# Fitting a helical minibinder to a DUF177 protein

How do you grip a surface where greasy side chains lie among so many carboxylates? Burying a nonpolar group is usually rewarding, but stripping water from a charge is costly unless a partner takes its place. That is the problem at this site on a DUF177 domain-containing protein from Salibacter, whose sequence here may be a single domain. Every structure and outcome we will see is computed, not measured.

The target: MEKRQMLKEFEIQFAGLKVGEHNFDFQIDRLFFDCIEYSDIDDGEFTVSLKMQKEANMLLLDFEINGDLISTCDRCLDPVRYPVELEEQLIVKFSDEEEQPDDEHLYLIPTDEHTLNVSQMIYELIRVHVPLTVTHEEGECNQKMIEQLERAKPQKEDDVDPRWNKLKELINKENK

The starting binder: QFPELRKIMRLFKRMMKDYKKNGGEFSAKDLYELIYYYREFKILYLKARKEYFRKRRKKRRKQ

This is the structural model for those sequences.
């Protein structure tokens, strides 16, 4: 029963709230990322402040997220903390239209909906503000590991292990 | 297709954890290739994840 039920703490029951400003605070830790479906982030410690402006036909969501991503350095494999500080606005409109817009800052929810779960929004905001490769600052990596990897770098023609061939084909096909 | 990519991602993370647990006693060539292809695969994975949830978002508004 660990599916999406663990994220109920991020559900906002907006239908019972008055028009106007409402504030919510969330704490993000390893458990949050464990519950996010298909997350590539394993750990982090963040504070989320959400200012929600409720209007008759929409919700304006002003997120402020501050904390650290806790990850493995993509260069030396030792642990690394990467600071994240972001402010973003998302707009949720009440609409019974079936087509979701392509604008990533705009969400449509049915007019008879009473709740909004912000967990996926929070994850996506964090994800976008983290670089694809996360590494230590220059000179802070495990130097022994860096030297080991430099000596292992292919220096001749294609002597890469052929067991990677299927993965190489998949990657090249998608990244062309 | 995306669920298969998740299996590959979990395999990469398991292999890197096993290397750290064993104190780096694997071939340096194997480690270099693992890190290199993990970085390349991560690009593919993140694009696929984004597309997967984009399609799911549109699907939830239809019956």
């Amino acid at each position: 029963m660990e599916k999406r039920q663990m994220l109920k703490e991020f559900e906002i029951q907006f239908a019972g709230l008055k028009v106007g400003e409402h504030n919510f605070d969330f704490q993000i830790d390893r458990l949050f990322f464990d519950c996010i479906e298909y997350s590539d982030i394993d750990d982090g410690e963040f504070t989320v402040s959400l200012k929600m402006q409720k209007e008759a036909n929409m919700l304006l969501l002003d997120f402020e997220i501050n904390g650290d991503l806790i990850s493995t350095c993509d260069r030396c494999l030792d642990p690394v903390r990467y600071p994240v500080e972001l402010e973003e606005q998302l707009i949720v409109k009440f609409s019974d239209e079936e087509e979701q817009p392509d604008d990533e800052h705009l969400y449509l929810i049915p007019t008879d909906e009473h709740t909004l779960n912000v967990s996926q929004m929070i994850y996506e905001l964090i994800r976008v503000h983290v670089p694809l490769t996360v590494t230590h600052e220059e000179g802070e990596c495990n130097q022994k590991m860096i030297e080991q990897l430099e000596r292992a770098k292919p220096q001749k023609e294609d002597d890469v292990d052929p067991r990677w061939n299927k993965l190489k084909e998949l990657i090249n096909k998608e990244n062309k | 297709q995306f669920p298969e990519l998740r299996k590959i991602m979990r395999l990469f993370k398991r292999m890197m954890k096993d290397y750290k647990k064993n104190g780096g006693e694997f071939s340096a060539k194997d480690l270099y290739e693992l890190i290199y292809y993990y970085r390349e695969f991560k690009i593919l994975y993140l694009k696929a994840r984004k597309e997967y949830f984009r399609k799911r978002r549109k699907k939830r508004r239809k019956q």

The binder has 63 residues and two helices. We compare each variant with the reference, meaning the best design so far.

## Y19W/A28I

We begin by enlarging two binder residues. Y19, in the first helix, rests on the target's L77 and M145, while A28, in the second, meets Q148.

The variant ranks about the same, so we keep the reference. I28 additionally reaches the target's L149 and A152, but W19 loses L77. Perhaps gain and loss cancel.

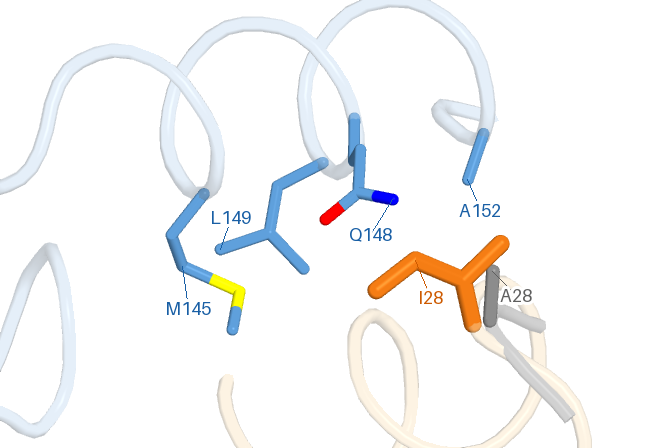
A28I beside the target's M145, Q148, L149 and A152, with the old side chain gray, the new one orange and target residues blue. Throughout, dashed lines are the polar contacts of just the one model drawn; some don't hold up in repeat predictions, and the text doesn't count them.

## K58Q/K62I

Near the binder's C-terminus, K58 lies against the target's Q100 and forms a salt bridge with D102. K62 has no lasting partner.

Predicted affinity is essentially unchanged, and neither edit stays. Q58 only grazes the acidic loop, and I62 finds nothing to hold. The lost bridge may be worth little, as is common for ion pairs exposed to water.

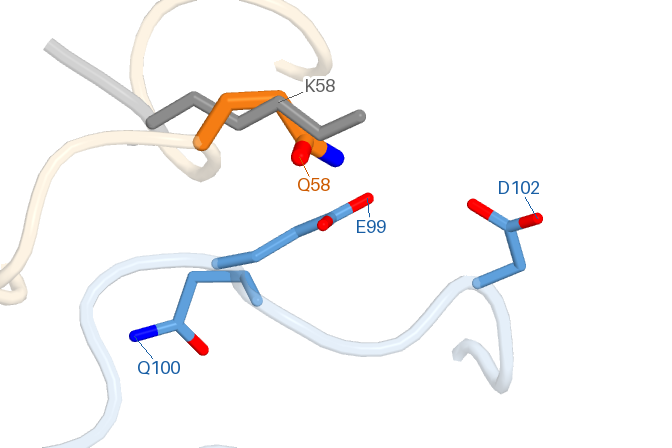
K58Q with the target's E99, Q100 and D102.

## L46M

The binder's L46, in the second helix, sits against the target's D40, R127 and L132. We try flexible methionine.

This is computed to be neutral, and leucine remains. M46 keeps D40 and L132 but lets go of R127. Apparently one medium-sized nonpolar side chain can stand in for another here.

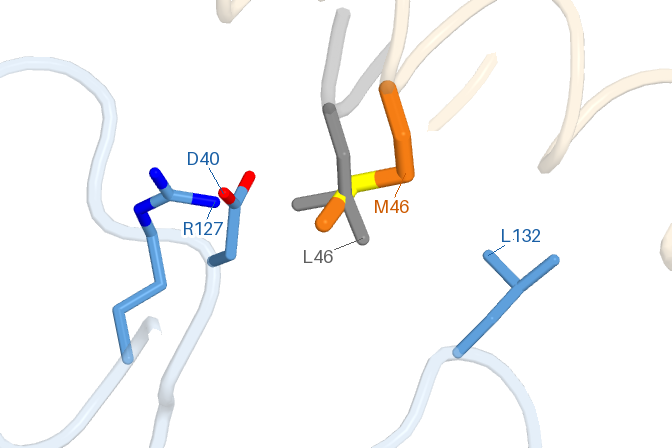
L46M among the target's D40, R127 and L132.

## E33L/R54Y

The binder's E33 hydrogen-bonds to the target's W164 and the backbone of D161, at the price of approaching D161's negative charge. Farther along the helix, R54 just brushes D102.

The ranking holds steady, as does the reference. L33 contacts the target's V160 and W164, and Y54 hydrogen-bonds to D102. Relief from repulsion may be offset by the loss of the glutamate's hydrogen bonds.

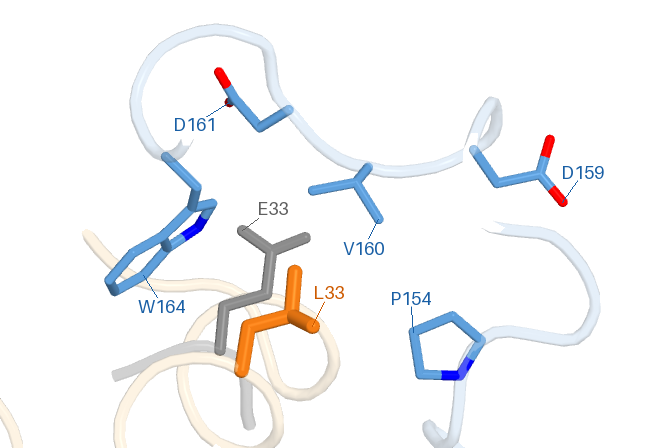
E33L with the target's P154, D159, V160, D161 and W164.

## Y52L

Late in the second helix, the binder's Y52 leans on the target's Y38. What if we remove the ring?

Predicted affinity hardly moves, and we leave the edit behind. Leucine still reaches the target's Y38, which suggests that nonpolar contact is enough at this position.

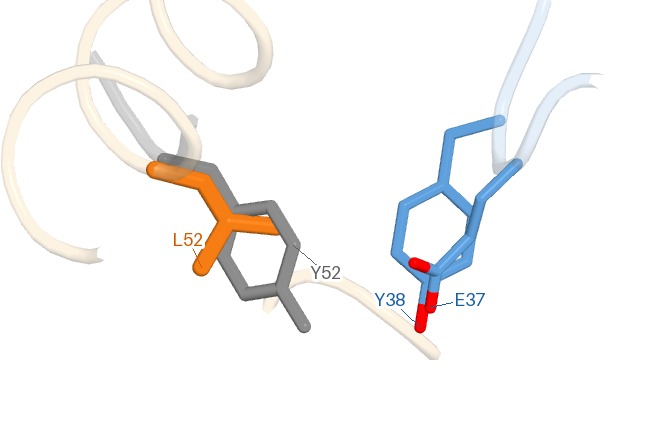
Y52L beside the target's E37 and Y38.

## L44V/L46F

Now one leucine in the second helix shrinks and another grows. The binder's L44 touches the target's L170, I171 and E174, while L46 meets D40, R127 and L132.

The pair ranks better and becomes the reference. V44 retains I171 and E174, and the binder's L5 takes over contact with L170. F46 keeps the leucine's partners, possibly offering a broader face to the target's R127 and L132. Since the edits come together, we cannot credit either alone.

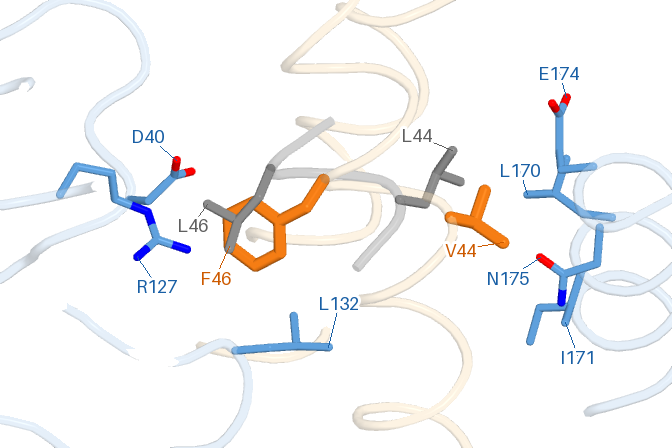
L46F and L44V with the target's D40, R127, L132, L170, I171 and E174.

## R49Y

In this reference, the binder's R49, in the second helix, forms salt bridges with the target's D40 and E124 and hydrogen-bonds to Y123.

With tyrosine there, predicted affinity is lower, so arginine stays. Y49 keeps only contact with the target's Y123, and the binder's R6 and Y45 also lose their bonds to D40. In this setting, the ring seems to disrupt a polar network without supplying enough in return.

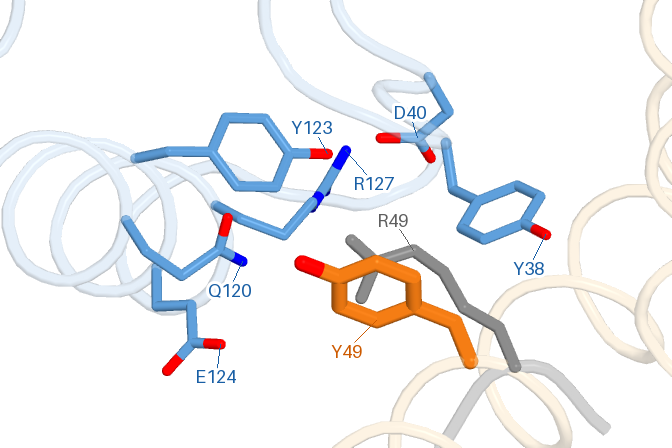
R49Y with the target's Y38, D40, Q120, Y123, E124 and R127.

## K58L

The binder's K58 now pairs with the target's E99 and D102, and its backbone hydrogen-bonds to that of Q100.

Leucine ranks level with lysine and is not adopted. L58 simply rests on the target's Q100. As with glutamine, the charge appears dispensable.

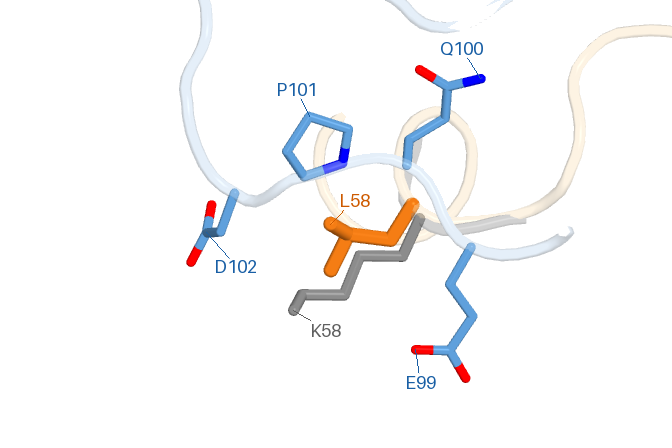
K58L beside the target's E99, Q100, P101 and D102.

## F2L

At the start of the first helix, the binder's F2 lies on the target's Y38.

The edit is computed to be favorable, and we carry it forward. L2 still touches the target's Y38, which now also meets the binder's Y45 and R49, although R6 and Y45 lose bonds to D40. A smaller side chain may let both helices settle around that tyrosine.

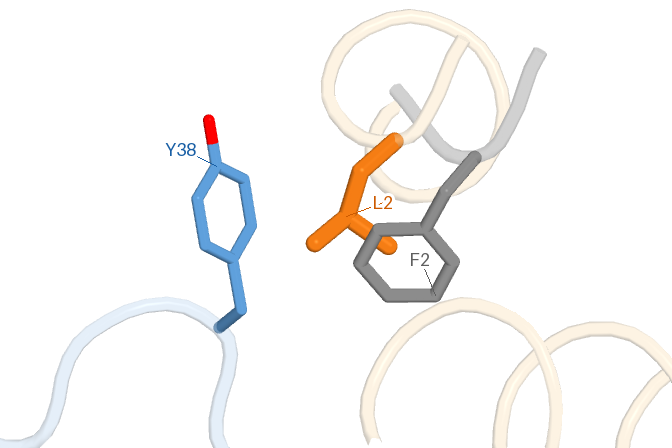
F2L beside the target's Y38.

## P3K

Next door, the binder's P3 makes only glancing contact with the target's Y38.

Lysine makes no appreciable difference to the ranking, so proline remains. K3 is just as loosely engaged, probably leaving its charge to the solvent.

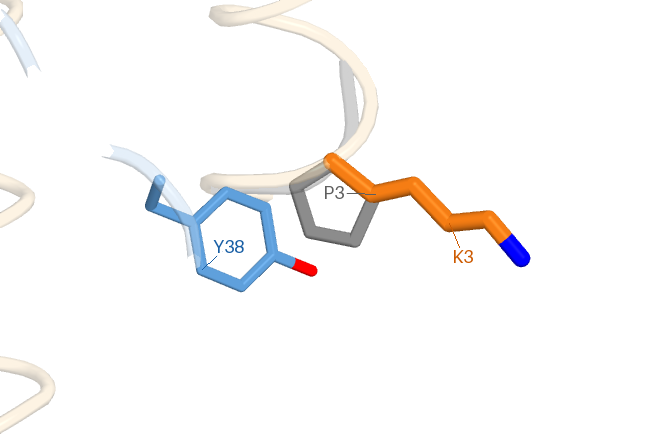
P3K near the target's Y38.

## R6Y/R49Y

Here we replace an arginine in each helix. The binder's R6 touches the target's Y38 and lies near the like charge of the target's K3. R49 contacts the target's Y38 and Y123, hydrogen-bonds to the Y38 backbone and forms a salt bridge with E124.

Predicted affinity is higher, and this is our new reference. Both tyrosines lie against the target's Y38, and Y49 also touches Y123 and hydrogen-bonds to Q120. The binder's P3 joins the cluster, while R10 gains a salt bridge with the target's D42.

Why does this differ from R49Y alone? Since F2L, R49 no longer pairs with the target's D40, so there may be less to lose, and the new ring now reaches Y38. R6Y could also supply the benefit by removing a repulsion. We cannot separate these explanations.

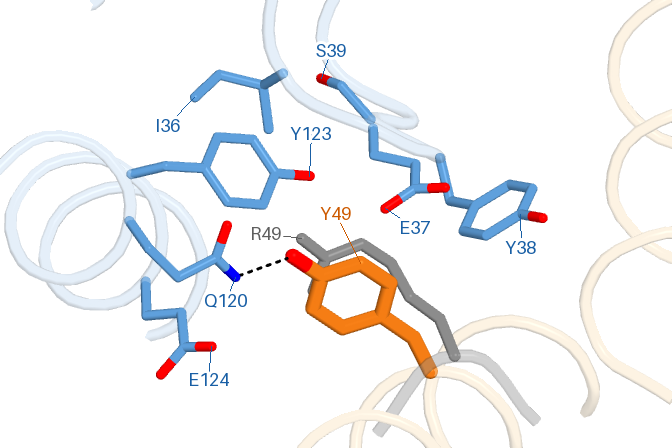
R49Y with the target's E37, Y38, S39, Q120, Y123 and E124.

## K20S/F46L

The binder's K20, in the first helix, touches the target's L77 and pairs with D78. F46 rests on R127 and L132.

The combination is computed to be neutral and is set aside. S20 scarcely reaches L77 and L46 keeps only R127, but the binder's I43 picks up L132. That compensation may explain why the ring is not missed.

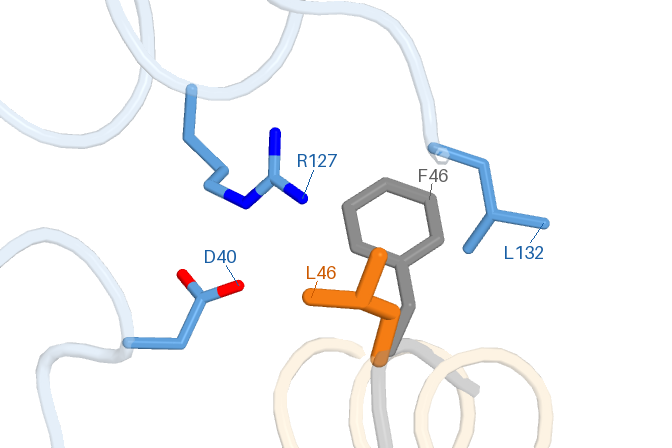
F46L with the target's D40, R127 and L132.

## D30H/K47E

Early in the second helix, the binder's D30 sits between attraction to the target's R163 and repulsion from D161. K47 only skims N175.

This variant ranks alongside the reference without replacing it. H30 hydrogen-bonds to D161, and E47 has no stable contact. Giving up both an attraction and a repulsion plausibly makes an even trade.

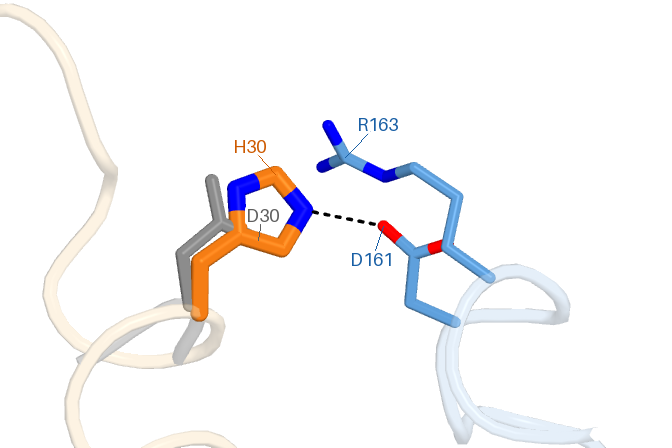
D30H beside the target's D161 and R163.

## L31A/R39K

Both edits fall in the second helix. The binder's L31 nestles against the target's L77, M145 and L149, and R39 hydrogen-bonds to the backbone of D74.

Predicted affinity stays about where it was, and the reference stands. Both new side chains largely withdraw from the target. The contacts do not explain why this costs so little.

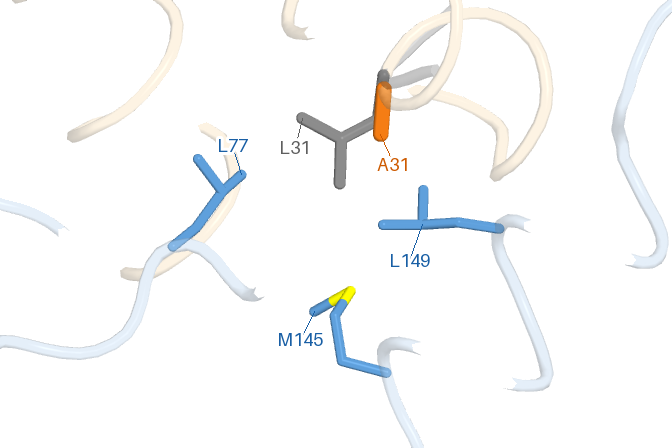
L31A with the target's L77, M145 and L149.

## Y19F

We next remove the hydroxyl from the binder's Y19, which now touches only the target's M145.

The ranking is much the same, so we retain tyrosine. F19 has no persistent target contact. Together with the tryptophan result, this suggests a peripheral position.

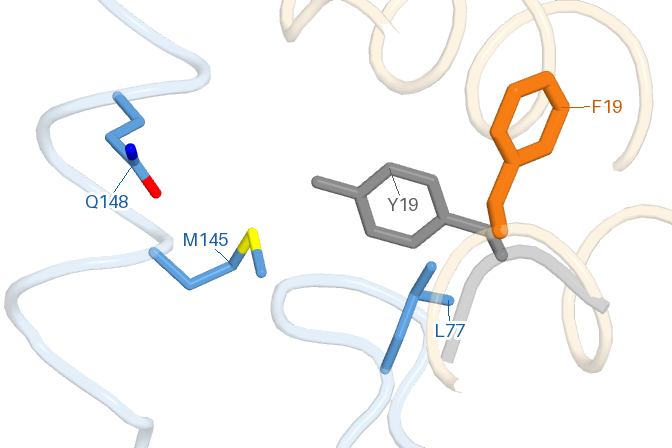
Y19F near the target's L77, M145 and Q148.

## L31V/V44L

The binder's L31 again starts on the target's L77, M145 and L149, while V44 touches I171 and E174.

These edits are computed to be neutral, and neither is kept. V31 holds only L149. L44 exchanges I171 for L170, which the binder's L5 releases. The binder seems able to cover this target helix in either way.

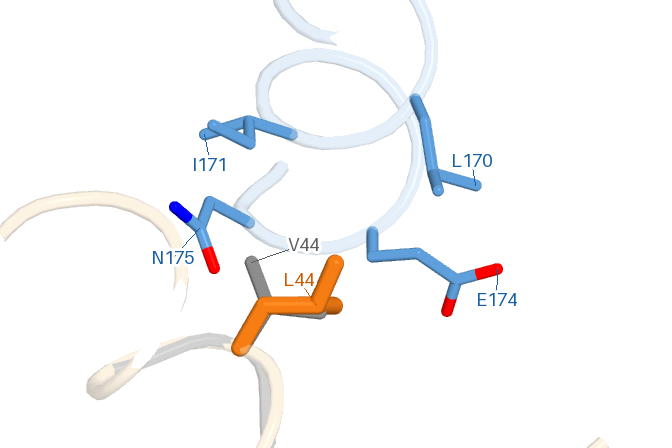
V44L with the target's L170, I171, E174 and N175.

## L2F/K42Y

The binder's L2 touches the target's Y38. K42, midway along the second helix, forms a salt bridge with the target's D74 and hydrogen-bonds to the backbone of L132.

The variant ranks far worse and is dropped. F2 still meets the target's Y38. Y42 touches L132 and hydrogen-bonds to D40 and R127, but both of the lysine's bonds are gone, as is the bond from the binder's Y45 to the target's Y38 backbone. Leaving D74 without its countercharge is a plausible cause, though we also undo a favorable edit, so K42Y cannot take all the blame.

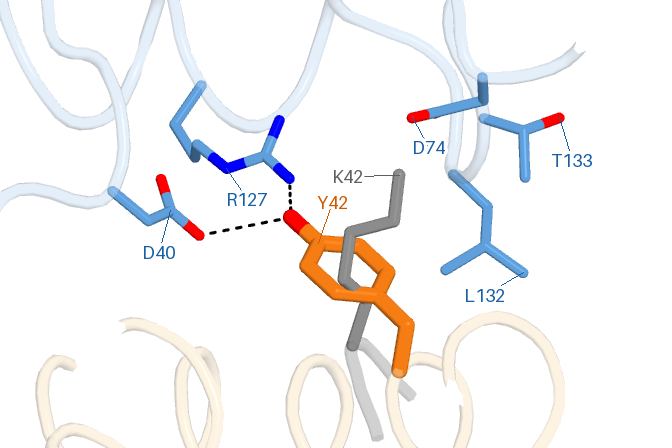
K42Y among the target's D40, D74, R127, L132 and T133.

## Y49K/R57A

The binder's Y49 contacts the target's Y38 and Y123 and hydrogen-bonds to Q120. Two turns on, R57 lies against Y107 and bonds to the backbone of L106.

The pair is computed to be unfavorable, so the reference is unchanged. K49 pairs with the target's D40 and hydrogen-bonds to Y123, but loses Q120 and approaches the positive R127. A57 abandons the L106–Y107 strand. Either change could account for the decline.

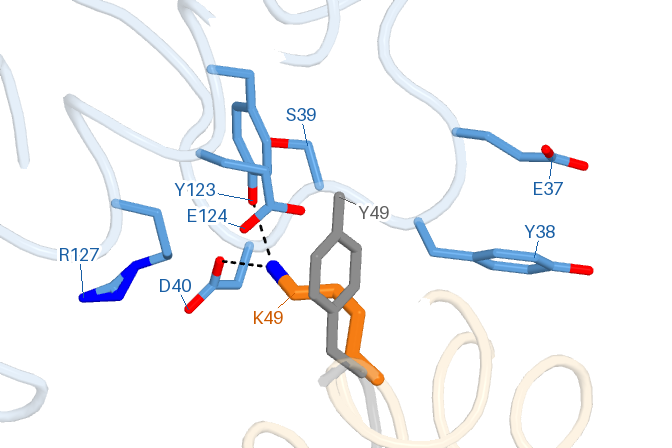
Y49K with the target's Y38, D40, Y123, E124 and R127.

## The resulting design

The best design overall carries F2L/R6Y/L44V/L46F/R49Y. It ranks far better than the start, and its interface is predicted with confidence.

Its sequence: QLPELYKIMRLFKRMMKDYKKNGGEFSAKDLYELIYYYREFKIVYFKAYKEYFRKRRKKRRKQ

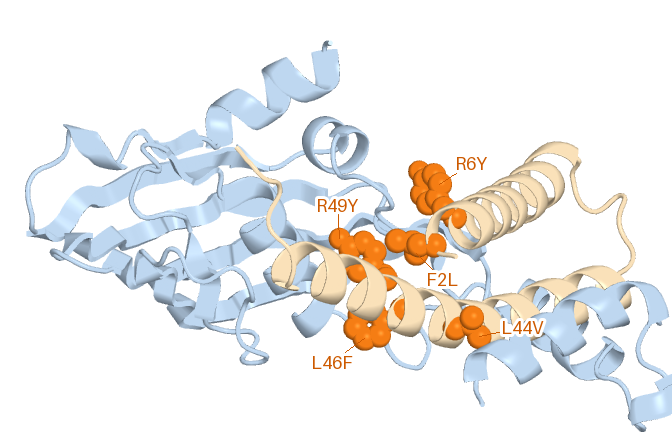
The whole final complex, with the target pale blue, the binder pale orange and side chains that differ from the start as orange spheres.

## What this target wants

The predictions favor gathering nonpolar and aromatic side chains around the target's Y38: leucine at binder position 2, and tyrosines at 6 and 49 introduced together. They also favor V44 with F46, facing the target's I171 and L132 respectively, although each can revert in other combinations without evident cost.

Among the charged contacts, they favor keeping the binder's K42 against the target's D74 and R57 against the L106 backbone, with the caveat that neither is tested alone. The binder's F12, Y32, I35 and Y37 provide modelled nonpolar contact with the target's W164, L167, L149 and L77, but are never edited. Binder positions 3, 19, 31, 52 and 58 tolerate the replacements tried.

The predictions argue against phenylalanine at binder position 2, against the L2F/K42Y and Y49K/R57A combinations, and against R49Y alone while that arginine bridges the target's D40 and E124. On this surface, the predicted value of a charge or a ring seems to depend on its neighbors.